Reshaping a Helical Minibinder Against YhcF

A leucine on a helix of the target, flanked by a glutamate and a phenylalanine, lay at the middle of the site studied here. The target was YhcF, a GntR-family DNA-binding transcriptional regulator from Sporosarcina, and the sequence used may represent only one domain. All structures and binding outcomes below were computed, and none was measured.

Target sequence: MLEMDGEKPIYVQIAEWLEREIIDETLKTDAKVYSQYQLAELFNINPATAGKGLTILLDAELIYKKRGLGTFVSADARKKLLAKRKDRTLRRLVHELLDEAKLLGIEEEQLFQLIRAERKERL

Starting binder, 66 residues: SPAERSDADRRFLAALRRNFRRLMARLKALYRAGDSPENKAEIRAILAHLHDIDRLRERYEARIRQ

The binder presented two helices. On the first, A15 and N19 rested against that leucine, target L42, while F12 lay against target Y34 and Q38, and R18 formed a salt bridge with target E21. On the second, H49 also reached target L42, L56 lay against target E41, and Y60 hydrogen-bonded to target Q38. Every change was made in the binder, and each trial was built on the running best and compared with it.

Trial 1 made the change H49->Q. The histidine had hydrogen-bonded to the backbone of target L42 and rested against target F43 and N44. The variant ranked far lower, and no reliable binding arrangement was predicted. Glutamine can also donate a hydrogen bond, so the loss suggested that the flat, rigid ring mattered too.

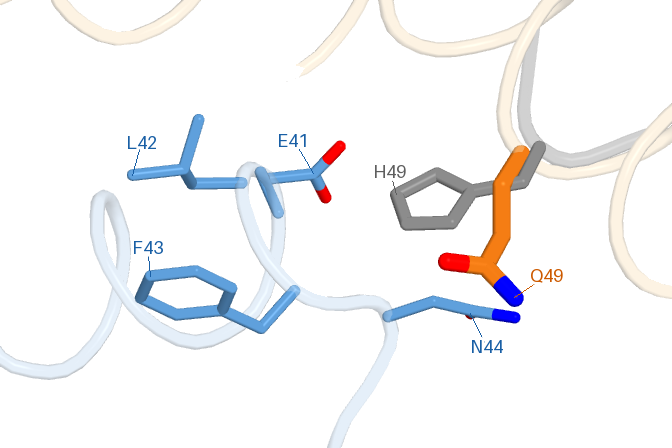
H49->Q overlaid on the earlier pose beside target E41, L42, F43 and N44, with the old side chain gray, the new one orange and target residues blue. Dashes in these pictures mark polar contacts in a single prediction; some don't hold up in repeat predictions, and the text doesn't count them.

Trial 2 combined N19->M, R22->L and H49->M. N19, like H49, had hydrogen-bonded to the backbone of target L42, and R22 had touched target M1. This design ranked lower. The binder took a different pose in which none of the new side chains kept a stable contact. Losing both backbone hydrogen bonds was a plausible cause, though the three changes could not be separated.

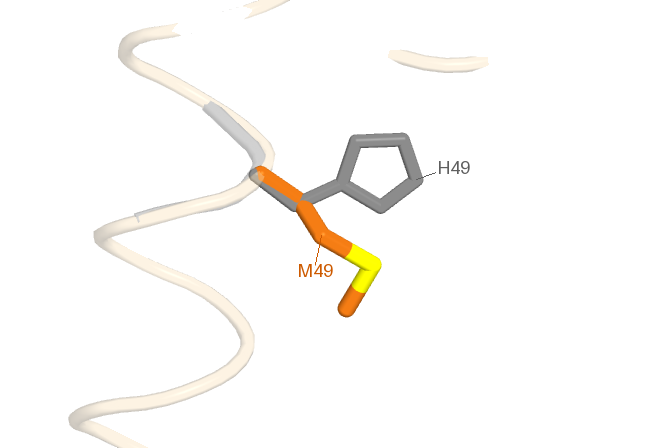
H49->M, with the earlier binder overlaid on the variant's pose and no target residue near enough to draw.

Trial 3 tested L16->N, at a first-helix position that only grazed target L42. It ranked below the running best. The asparagine lay against target L42 and several neighboring contacts appeared, although A15 lost its contact with that leucine. Placing a polar amide against a hydrocarbon side chain probably cost more than the added contacts returned.

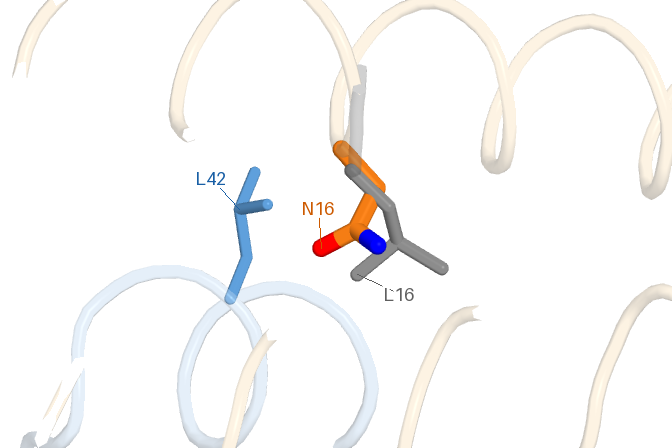
L16->N beside target L42.

Trial 4 joined F12->I, L16->V and R22->H. The old residues had touched target Y34 and Q38, target L42, and target M1, respectively. The ranking fell steeply, and the complex could not be modelled with confidence. Removing the broad aromatic face of F12 was one possible reason, but no change was tested alone.

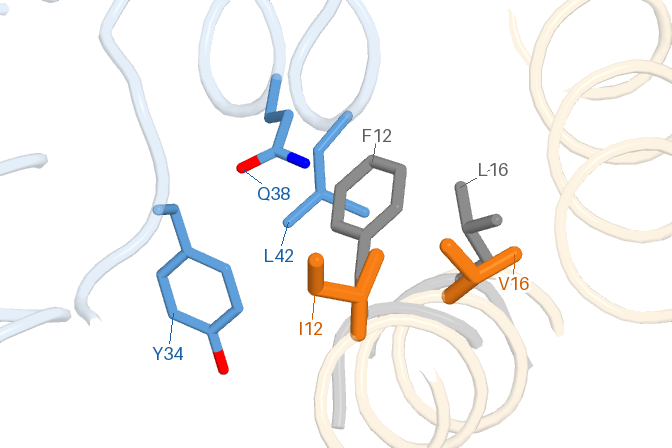
F12->I and L16->V with target Y34, Q38 and L42.

Trial 5 paired R11->V with R32->K, both on the first helix. R11 had hydrogen-bonded to the backbone of target K32, whereas binder R32 had no lasting contact. The pair ranked higher and was carried forward. V11 now sat against target Y34, and the new lysine still made no stable contact. A compact hydrophobic group may have suited the tyrosine ring better than a flexible cation, although a contribution from R32->K could not be excluded.

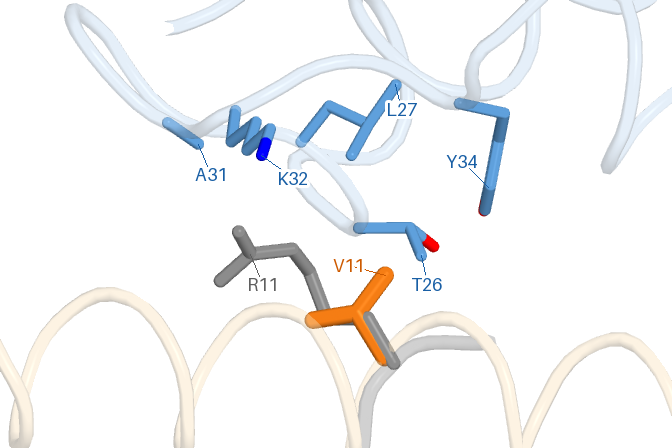
R11->V among target T26, L27, K32 and Y34.

Trial 6 introduced L16->F, where the leucine in the running best lay against target L42. The result ranked much lower, with no dependable pose. Hydrophobicity alone was evidently insufficient, and the ring was probably too bulky for this space.

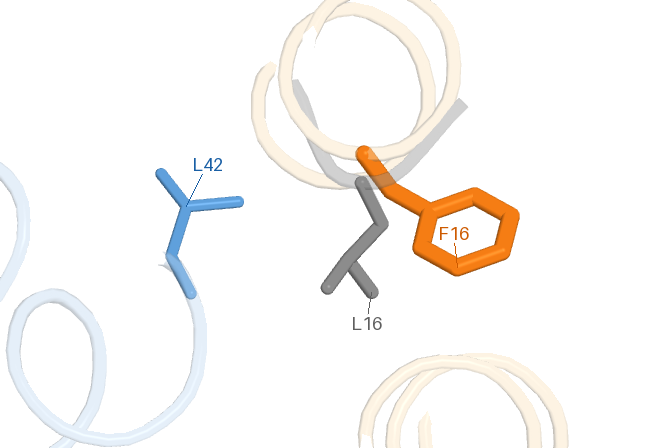
L16->F overlaid on the earlier pose beside target L42.

Trial 7 brought together L16->A, R18->M and L56->R. L16 had touched target L42, R18 had paired with target E21, and L56 had lain against target E41. This combination ranked far lower, and the binder could not be placed reliably. A salt bridge and two packing side chains had been removed at once, so any of them might have been responsible.

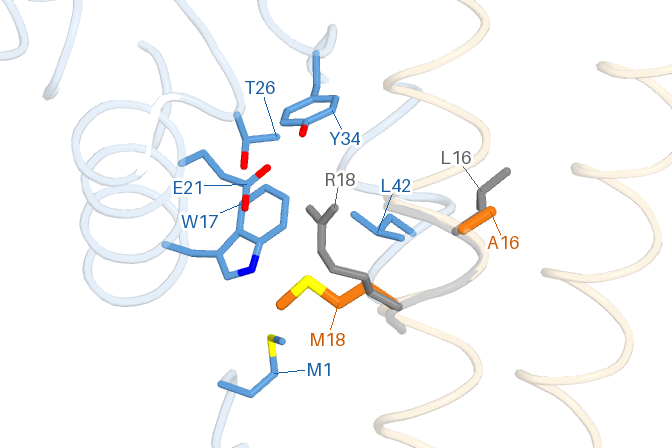
R18->M and L16->A overlaid on the earlier pose near target W17, E21, Y34 and L42.

Trial 8 tried H49->F, replacing the histidine that met target L42, F43 and N44. It fell far below the running best and gave no trustworthy complex. Phenylalanine kept a ring without the hydrogen bond, whereas glutamine had offered a donor without the ring. Together they implied that this position needed both.

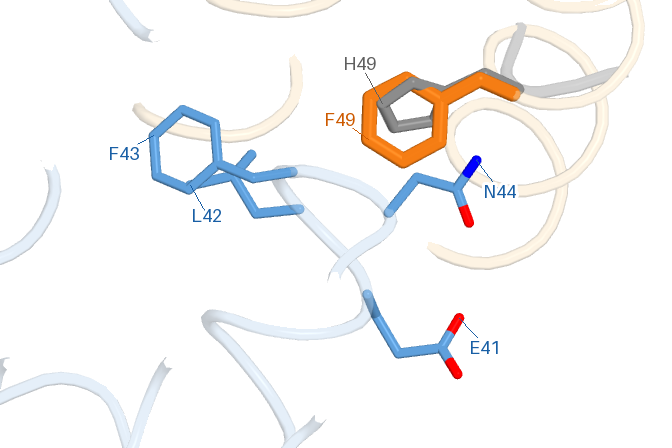
H49->F overlaid on the earlier pose beside target E41, L42, F43 and N44.

Trial 9 combined V11->G, F12->I and I53->E. V11 and F12 had both rested on target Y34, and I53, on the second helix, had brushed target L42. The design ranked lower. Its pose changed, leaving all three positions without stable contacts. Less cover for the tyrosine, a helix-weakening glycine and a charge near the leucine could each have contributed.

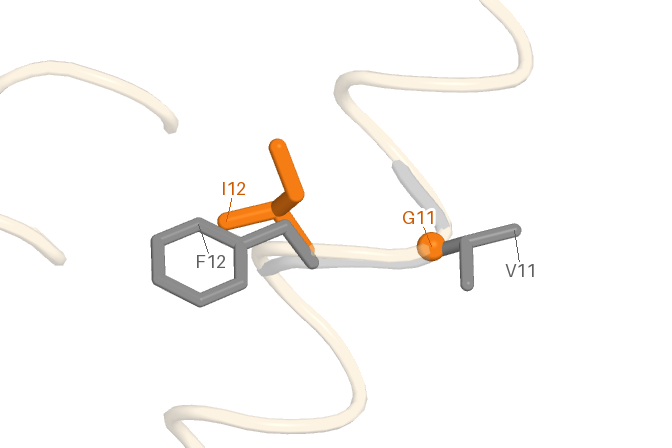
F12->I and V11->G, with the earlier binder overlaid on the variant's pose and no target residue near enough to draw.

Trial 10 made the changes A15->K and I53->L. The alanine had fitted against target Y34 and L42, and the isoleucine had lightly touched the latter. A far lower ranking followed, with no credible pose. A long, charged lysine seemed ill suited to a space filled by a methyl group, though the change at position 53 might also have mattered.

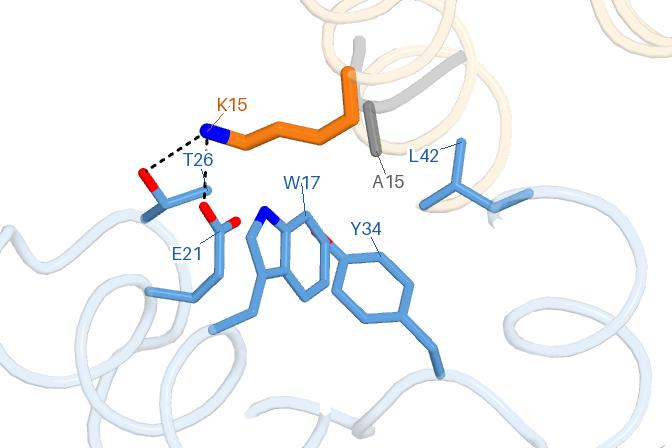
A15->K among target W17, E21, Y34 and L42.

Trial 11 tested V11->M, F12->L and I53->Y, again altering the two residues on target Y34 and the one bordering target L42. It ranked far lower, and the prediction settled on no reliable arrangement. All three variants lacking F12 had now lost ground, which suggested a role for its ring, but each had carried other changes.

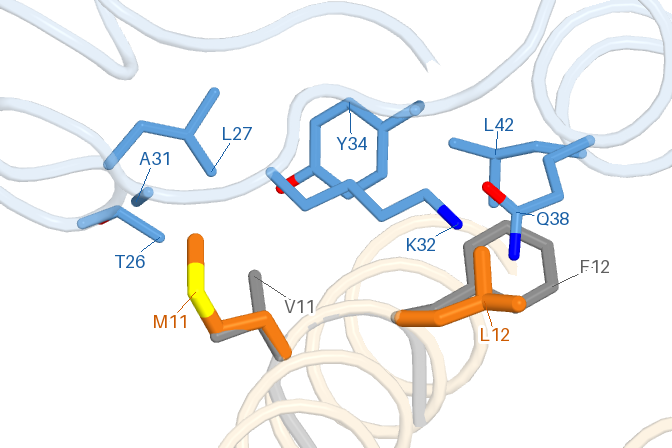
F12->L and V11->M overlaid on the earlier pose near target K32, Y34, Q38 and L42.

Trial 12 introduced N19->R. The asparagine had hydrogen-bonded to the backbone of target L42 and touched target L42 and F43. The variant ranked higher and became the running best. Arginine kept those interactions and added a salt bridge to target E3. H49 also gained a hydrogen bond to the backbone of target E41, while R22 left target M1. The likely advantage was a side chain long enough to lie along the hydrophobic pair and still deliver a charge to the acidic loop.

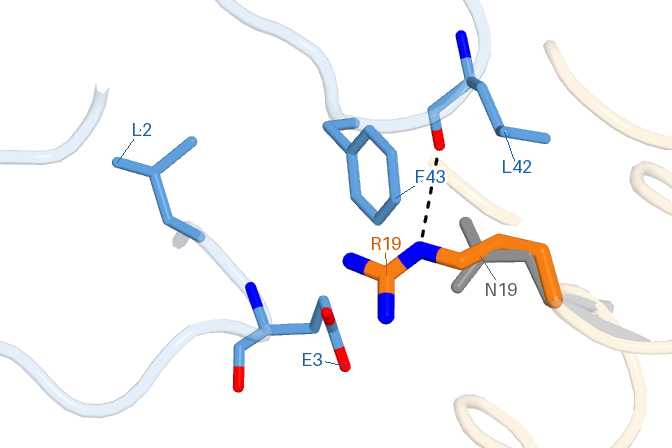
N19->R with target L2, E3, L42 and F43.

Trial 13 paired R19->A with E42->Y. R19 had engaged target E3, L42 and F43, while binder E42 had only skimmed target M1. The ranking dropped. Alanine scarcely reached target L42, the tyrosine found no stable partner, and binder D52 came close to the like charge of target E41. Losing the arginine's contacts seemed the likeliest explanation.

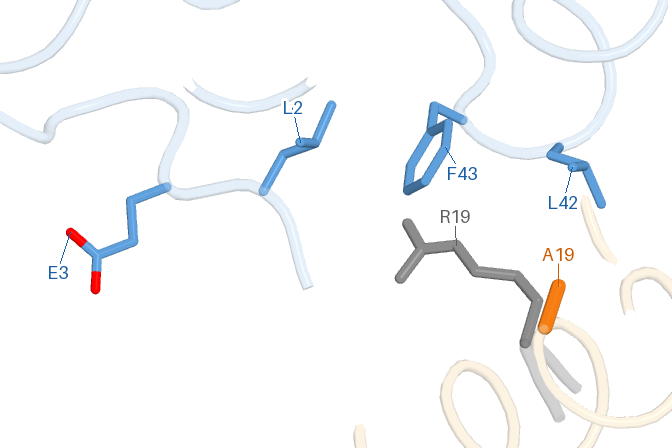
R19->A with target L2, E3, L42 and F43.

Trial 14 combined A8->D and A15->S. A8 had rested against target K32, and A15 against target Y34 and L42. The pair ranked much lower, with no pose that could be trusted. Although aspartate might have paired with the lysine, both changes put polar groups where methyl groups had packed, and both residues favor helices less than alanine does.

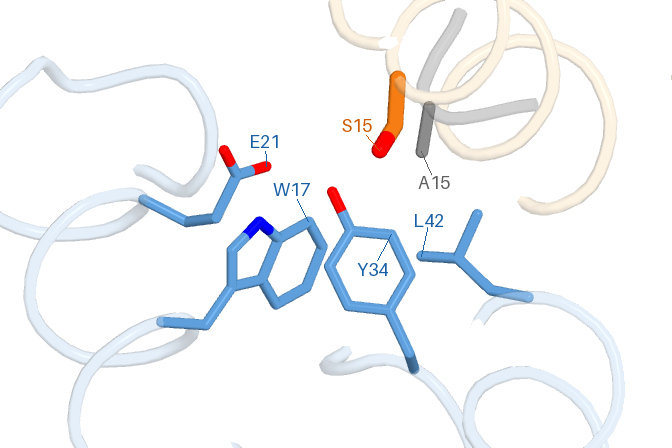
A15->S among target W17, E21, Y34 and L42.

Trial 15 joined R19->L, H49->M and R59->E. R19 and H49 had both hydrogen-bonded to the target backbone and touched target F43, whereas R59 had no lasting contact. This design ranked far lower. It adopted another pose, with none of the new residues in stable contact. As in trial 2, nonpolar side chains at positions 19 and 49 could not supply the hydrogen bonds that had probably helped to position the binder.

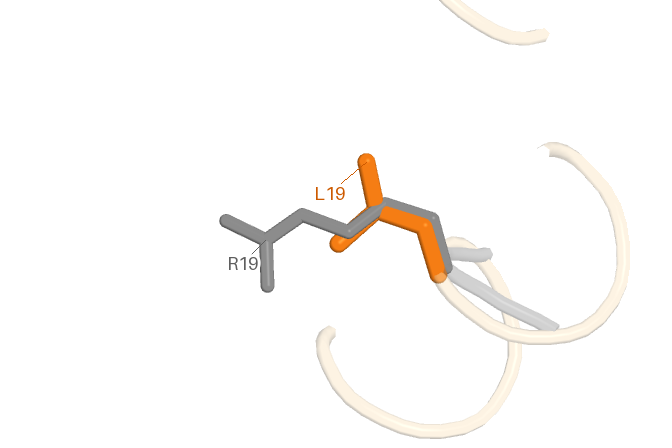
R19->L, with the earlier binder overlaid on the variant's pose and no target residue near enough to draw.

Trial 16 made the changes R5->Q, L16->V and D52->S. Of the old residues, only L16 had a stable contact, with target L42. The variant ranked higher and was kept. Valine maintained that contact, glutamine brushed target K32, and serine had no stable partner. Meanwhile A15 lost contact with target L42, and R19 and H49 each lost a backbone hydrogen bond, so the contacts did not readily explain the gain. Removing like charges near target K32 and E41 may have helped. Valine's presence here showed that it could be tolerated, despite the result of trial 4.

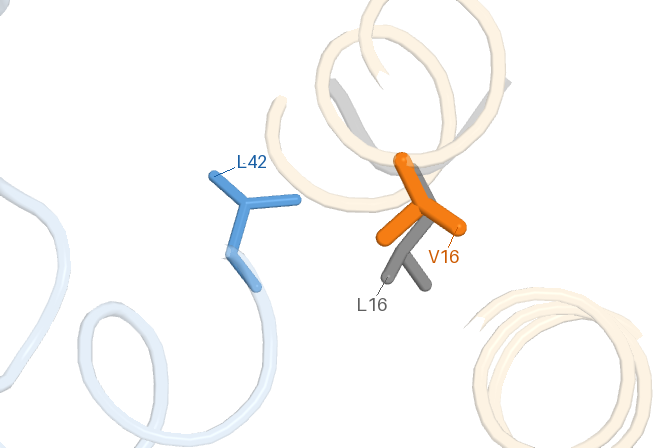
L16->V beside target L42.

That design was the overall best. It carried R5->Q, R11->V, L16->V, N19->R, R32->K and D52->S, ranked far higher than the start, and had a confidently predicted interface. In its model, R22 supplied the salt bridge to target E3, and R59 paired with target E41.

Final binder: SPAEQSDADRVFLAAVRRRFRRLMARLKALYKAGDSPENKAEIRAILAHLHSIDRLRERYEARIRQ

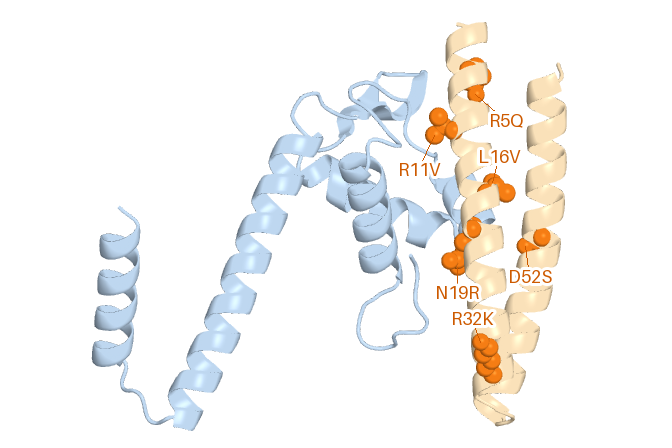
The final complex, with the target pale blue, the binder pale orange and side chains that differ from the start shown as orange spheres.

The predictions favored a binder that surrounded target L42 and Y34 with closely fitted nonpolar groups: valine at 11, phenylalanine at 12, alanine at 15, valine or leucine at 16, and isoleucine at 53. At target L42 and F43, they favored histidine at 49, offering both a ring and a backbone hydrogen bond, and arginine at 19. Around the edge, the best model placed arginines opposite target E3, E21 and E41 and retained L56 and Y60 against target E41 and Q38. The clearest predicted penalties came from replacing H49 or putting an aromatic or polar residue at 16. Combined changes also argued, less directly, against removing the ring at 12, placing a polar or charged residue at 15, or making position 19 nonpolar.